The target was a bacterial YdhG-like domain-containing protein.

Target sequence: MAISAKKKTNPRRKTAKARPARKPTAADRRRAPGSASPSKRSHAPGHADILAYNAAQSASDRRICDVLAAAINGNLPGAESKIWHRHPVWFIDGNPIVGYHKLKDCVRLLFWSGRSFDEPGLPPEAGFQTAGTRYTAADQIPATDLKRWLAKSIDIQWDYKNIVKRKGRLERLR

Starting binder sequence: RRKEKREVLIPLLKMYLAFYEDSPEAKRLIDALENDDESGIEKAFEYLKNNMDFDPEQWEELKKLFR

Here is the predicted structure of the unmutated complex.
Amino acid sequence: MAISAKKKTNPRRKTAKARPARKPTAADRRRAPGSASPSKRSHAPGHADILAYNAAQSASDRRICDVLAAAINGNLPGAESKIWHRHPVWFIDGNPIVGYHKLKDCVRLLFWSGRSFDEPGLPPEAGFQTAGTRYTAADQIPATDLKRWLAKSIDIQWDYKNIVKRKGRLERLR
Amino acid sequence: RRKEKREVLIPLLKMYLAFYEDSPEAKRLIDALENDDESGIEKAFEYLKNNMDFDPEQWEELKKLFR
């Protein structure tokens, strides 16, 4: 017998919410044609939560998380990010694509459709179509491979967003 | 219907375990559902409701199944 209180403790947590619409409302949309787009940094409300997650980690784990987040943000510029199930996750059109989370002794990078990437550096992890790899130091992160995995994650997707609508079945989206 | 609920709840609990590698309650609920324990259906729904961050569309679909 061993049930700890499933205590979702903190009364927040529908943080996916609030109002993301806040970001670019009025003043900023003032456009200057063609040049620097000001939409880069101030329009990622989940980004601050990801930075806070990373900053809460030990120094070694934080370095891993920061490298991963920078690579993901740089290679998936249209993705929405948030803390999902207490861990950083990036979504494209509401479909989970990639994330990372601190496990007891490592930080695990996980691609929700990664089993279909045909990448030996991404063995199966967790279940369904997920694949990932685990890091204990930031210099283990293979920058060239990670860029390639992120590119594949745009074009190869299983449809996690609709798994309830499809009665528990996971189907290929692209 | 009971079978359809199980078929949806089990994958959701397995997705939850991808984030929480060691959750004895989620594992117990999966086991109960795989063994067709009807009491596990409501327990699993309540567990996910209290612990999982649903995408809003996914949550609405799940609520429709449970009315």

All structures were computed, and every effect described reflects a model's assessment of the predicted interface rather than a measurement.

## Candidate 1: D53E

The binder's loop residue D53 lay against target W84 and hydrogen-bonded with W84 and H85 through backbone atoms. With D53E, predicted affinity was higher, and this became the best design so far. Glutamate retained those interactions and also rested against H85, suggesting that its extra methylene improved the fit while preserving the charge.

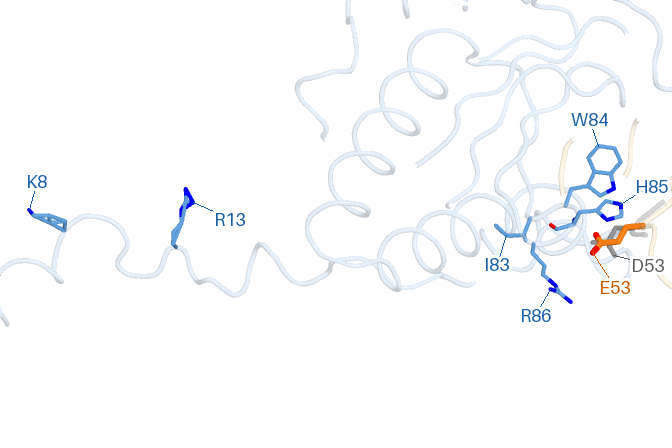
D53E near target W84 and H85, with the old side chain gray, the new one orange and target residues blue. Here and below, any dashes link polar atoms that lie close in one sampled model; the text follows the consensus of the predictions, so the two can differ.

## Candidate 2: N51L and Q58V

Binder N51, in helix 3, grazed target H85, while Q58, in helix 4, lay against target V164. Substituting leucine and valine, respectively, was expected to reduce affinity sharply. L51 made no lasting contact, V58 scarcely reached V164, and binder E4 lost its salt bridge to target K167. Added hydrophobicity apparently offered little without the reach to use it.

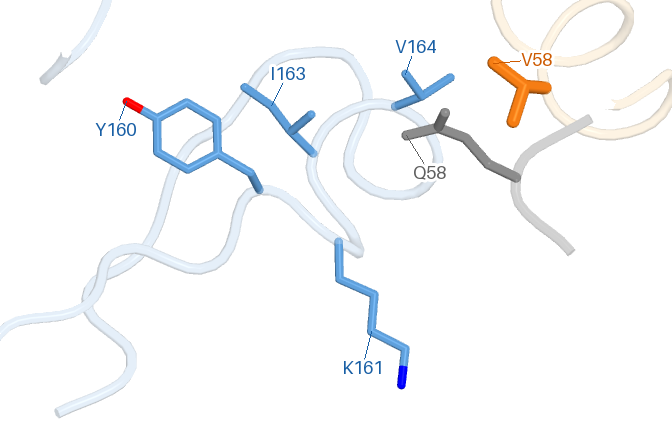
Q58V near target Y160, I163 and V164.

## Candidate 3: P11A and E61Q

Binder P11, in helix 1, touched target F128, I163 and G168, and E61, in helix 4, touched V164. The candidate carrying P11A and E61Q ranked higher, and both were carried forward. A11 kept proline's partners, while Q61 added contact with target K165 and a hydrogen bond to its backbone. Either alanine's helical preference or glutamine's ability to donate a hydrogen bond could have helped.

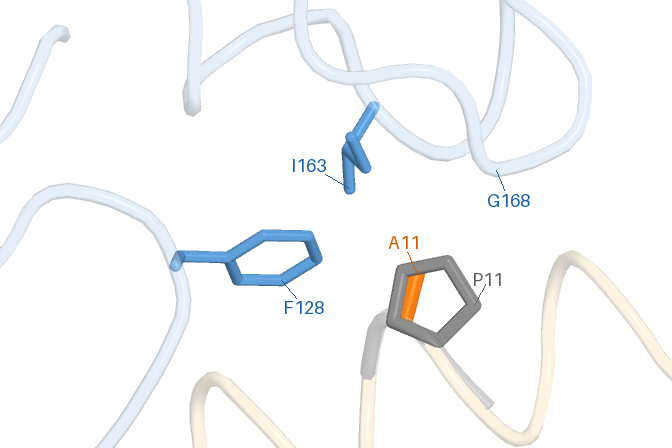
P11A near target F128, I163 and G168, with the old binder laid onto the new pose.

## Candidate 4: L12Q and L17E

Two helix 1 leucines were replaced: L12, which met target V164, and L17, which only brushed A126. Predicted binding was much weaker. Q12 still reached V164, but E17 had no persistent partner, and binder Q61 lost V164. The polar replacements may have suited the nonpolar surface poorly or unsettled the binder's own packing.

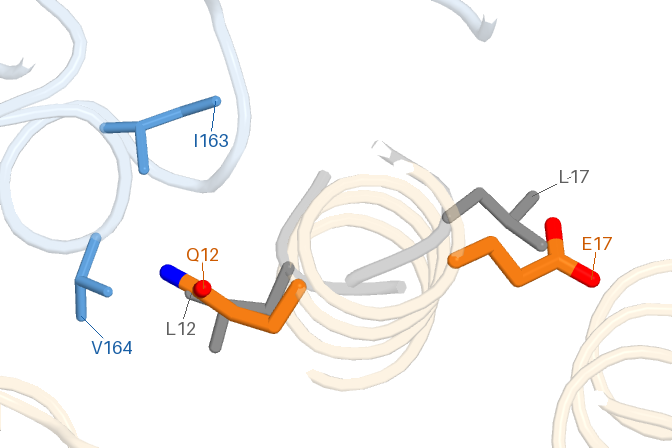
L12Q and L17E, shown with target I163 and V164.

## Candidate 5: V8I and Y16H

In binder helix 1, V8 contacted target V164 and K167, and Y16 leaned on H85. Together, V8I and Y16H were predicted to weaken binding greatly. I8 retained only K167, and H16 lost its hold on the target. Both substitutions looked conservative, yet each gave up a contact, suggesting that exact shape mattered in this helix.

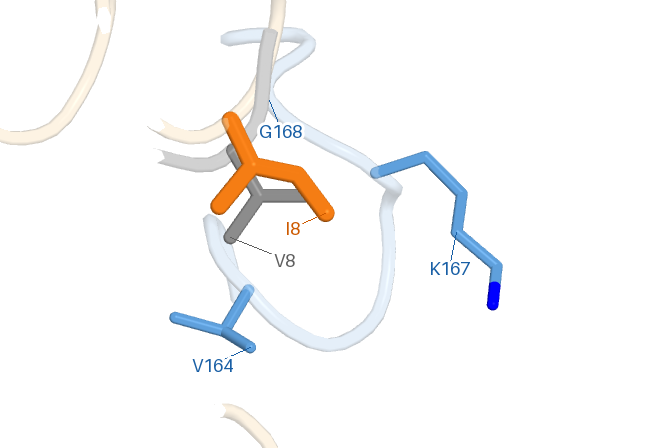
V8I near target V164, K167 and G168.

## Candidate 6: K49I and E53R

Binder K49, in helix 3, had no regular target partner, whereas E53 engaged W84 and H85. With K49I and E53R, the candidate ranked far lower, and the model could not place the binder reliably. Charge reversal near target H85 and R86 was a plausible cause, although K49I could also have contributed.

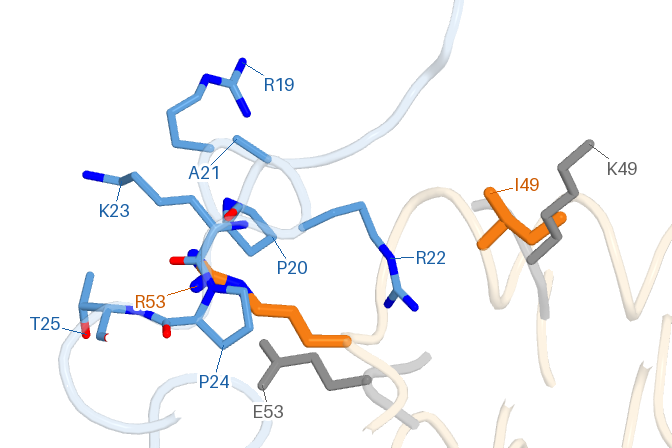
E53R and K49I laid onto the earlier design's pose, with target residues R19 through T25.

## Candidate 7: E53N

E53N alone replaced the binder glutamate that rested and hydrogen-bonded against target W84 and H85. Predicted affinity was far lower. Asparagine kept only a backbone hydrogen bond to H85, and binder Y16 lost contact with that histidine. Because asparagine is both shorter and neutral, length and charge may each have mattered.

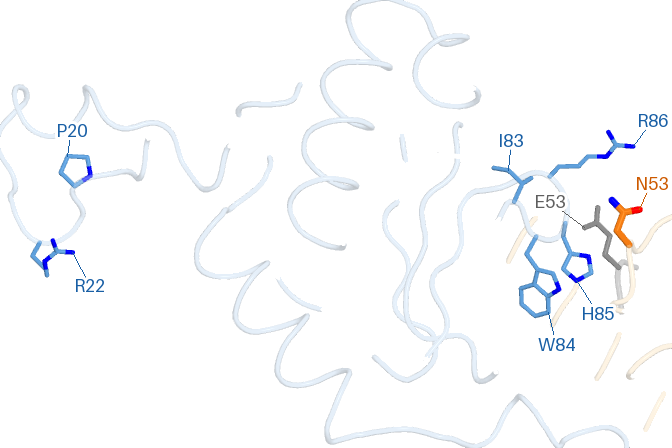
E53N near target W84, H85 and R86.

## Candidate 8: F19I and Q61G

Binder F19, in helix 1, nestled against target W84, H85, V89 and W112, while Q61 engaged V164 and K165. Combining F19I with Q61G was expected to reduce affinity. The binder shifted, leaving I19 with only H85 and G61 with a glancing contact to V164. Removing side-chain bulk at two separate patches probably loosened the fit.

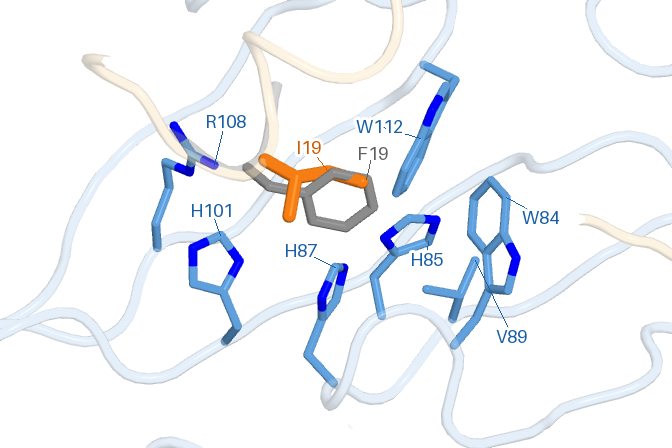
F19I near target W84, H85, V89 and W112.

## Candidate 9: A18R

Binder A18, in helix 1, touched target W112 and formed a backbone hydrogen bond to R108. A18R made predicted binding much weaker, and no dependable binding arrangement emerged. A long cationic side chain may have been poorly tolerated beside this largely nonpolar patch and the positive R108.

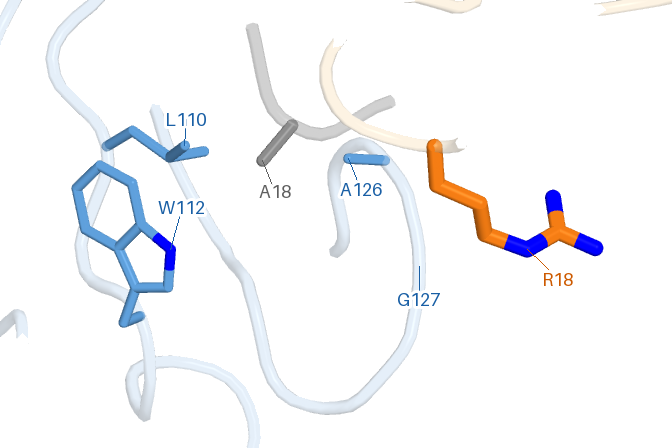
A18R laid onto the earlier design's pose, near target L110, W112, A126 and G127.

## Candidate 10: E21D and P56V

The binder's loop residue E21 formed salt bridges with target R108 and R134, close to the like-charged E125, while P56, in helix 4, made no consistent contact. The E21D and P56V pair ranked far lower, and the binder's placement became uncertain. Aspartate may have fallen short of the arginines, or losing proline may have disturbed helix 4.

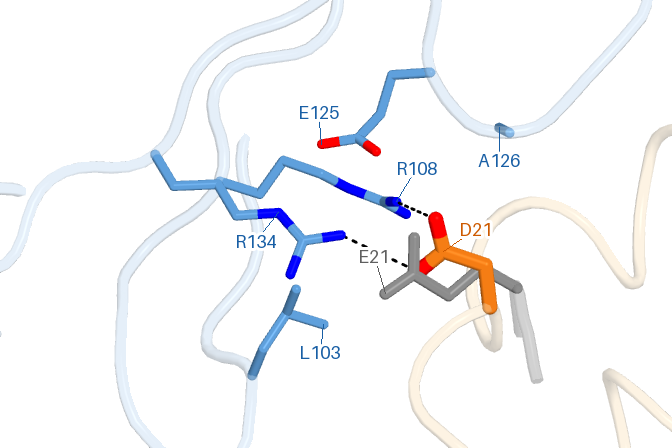
E21D near target R108, E125 and R134.

## Candidate 11: M15K

M15, in binder helix 1, sat against target F128, Y160 and I163. Its replacement by lysine was predicted to weaken binding substantially. K15 lost all three partners and touched W84 instead. Since lysine has comparable length and flexibility, its charge was the likely mismatch with this hydrophobic cluster.

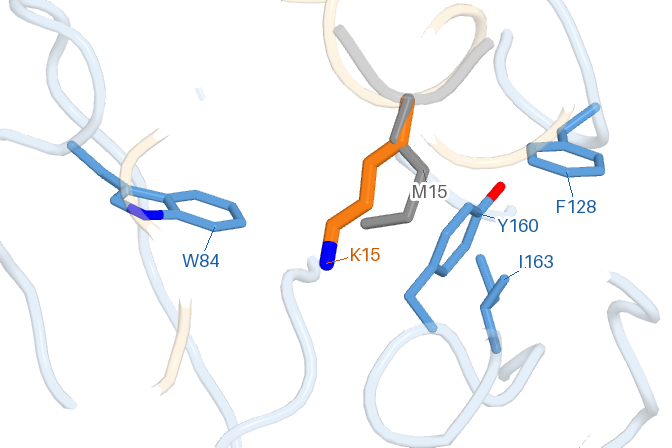
M15K near target W84, F128, Y160 and I163.

## Candidate 12: K14F and E53D

Binder K14, in helix 1, lay against target F128, and E53 against W84 and H85. With K14F and a return to aspartate at 53, predicted affinity was much lower. F14 gained no new partner, while D53 lacked one of glutamate's hydrogen-bonding interactions with the H85 backbone. This agreed with the earlier preference for glutamate, but left the effect of K14F unresolved.

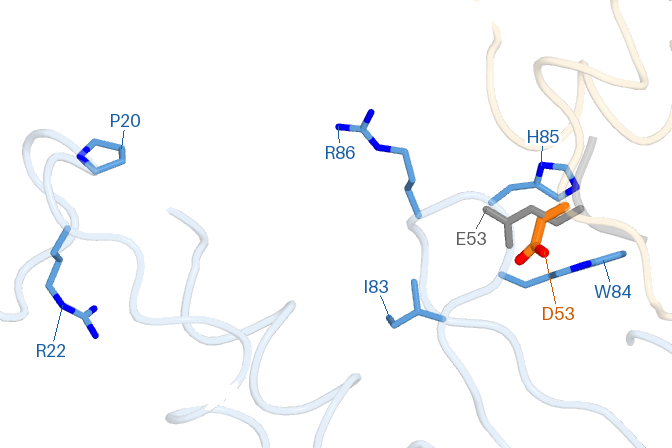
E53D near target W84, H85 and R86.

## Candidate 13: A18M and S23N

Binder A18 touched target W112 and had a backbone hydrogen bond to R108, while loop residue S23 lacked a stable partner. A18M with S23N was expected to enhance affinity, and the pair entered the best design so far. M18 gave up the R108 bond but spread across W112, A126, F128 and T130, and binder Y20 gained a hydrogen bond to H85. N23 remained unengaged. Methionine plausibly filled space that arginine could not occupy favorably, although its effect was not isolated.

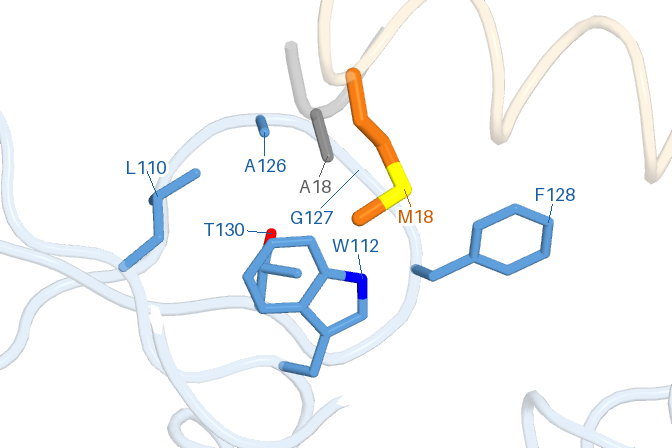
A18M near target W112, A126, F128 and T130.

## Candidate 14: M15N and Y20N

Binder M15 contacted target F128, Y160 and I163, and loop residue Y20 rested on and hydrogen-bonded to H85. Changing both to asparagine left predicted binding far weaker. N15 only skimmed W112 and F128, and N20 no longer held the target. The short amides probably could not replace the broad surfaces of methionine and tyrosine.

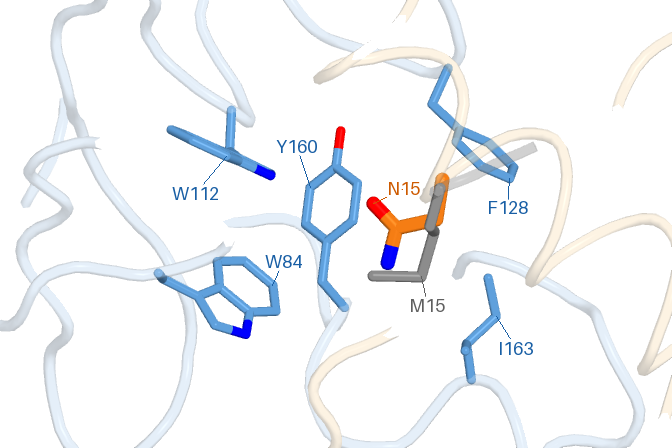
M15N near target W112, F128, Y160 and I163.

## Candidate 15: M15N and F19I

Here M15N, at the binder's contact with target F128, Y160 and I163, accompanied F19I, whose original ring met W84, H85, H87 and W112. The candidate ranked much lower. N15 made only marginal contacts, and I19 kept the others but lost W84. Both substitutions with I19 present had lost that tryptophan, suggesting that a branched side chain was a poor stand-in for the ring, while position 15 again seemed to need a nonpolar group.

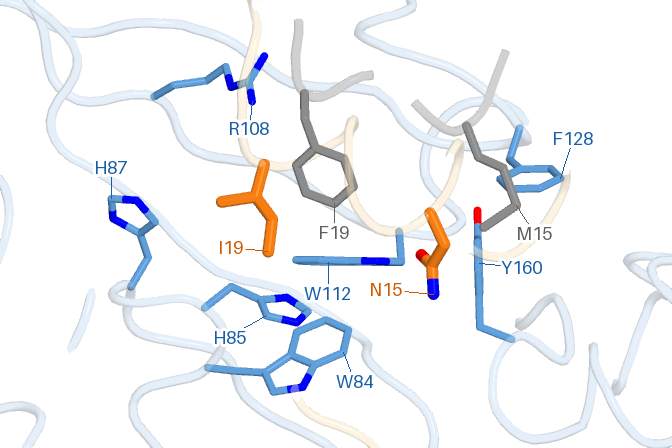
F19I and M15N near target W84, H85, W112, F128 and Y160.

## Candidate 16: V8A and L65I

Binder V8 touched target V164 and K167, whereas L65, in helix 4, had no sustained contact. V8A with L65I was predicted to weaken binding markedly. A8 lost V164 and, although I65 reached V164 and K167, the salt bridge from binder E4 to K167 disappeared. Both larger and smaller residues at 8 had now lost V164, hinting that valine fitted best, though neither was tested alone.

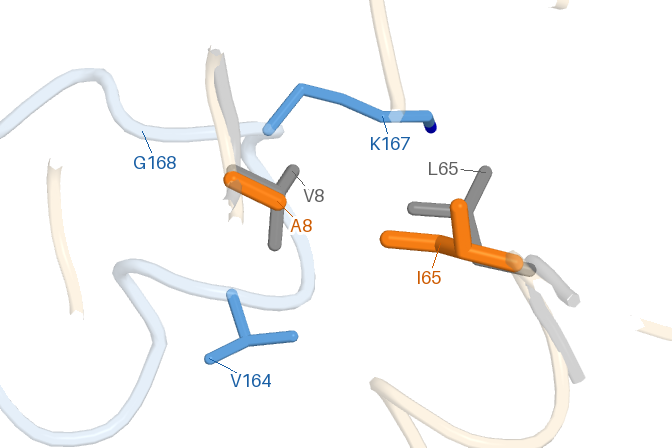
V8A and L65I near target V164, K167 and G168.

## The resulting design

Candidate 13 was the best overall, carrying P11A, A18M, S23N, D53E and E61Q. It ranked far higher than the starting binder, and its interface was predicted with confidence.

Final binder sequence: RRKEKREVLIALLKMYLMFYEDNPEAKRLIDALENDDESGIEKAFEYLKNNMEFDPEQWEQLKKLFR

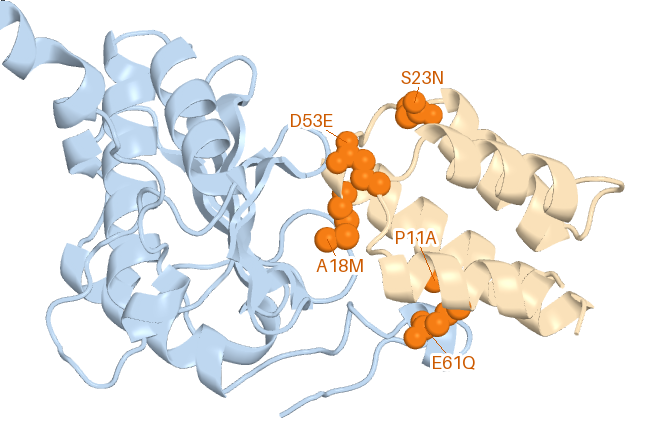
The whole final complex, with the target pale blue, the binder pale orange and side chains differing from the start as orange spheres.

The predictions favored a largely nonpolar face on binder helix 1: methionine at 15 against target F128, Y160 and I163, methionine at 18 against W112 and F128, and phenylalanine at 19 beside W84. Binder Y16 and Y20 supplied aromatic contacts to target H85, and position 53 preferred glutamate beside W84 and H85.

Around target I163 to G168, the favored binder had alanine at 11, valine at 8 and leucine at 12 and 62, with glutamines at 58 and 61 and E4 paired with target K167. Many of these preferences rested on paired substitutions. The clearest single changes to avoid were lysine at 15, arginine at 18 and asparagine at 53, and candidates that shrank the aromatic residues also had weaker predicted binding.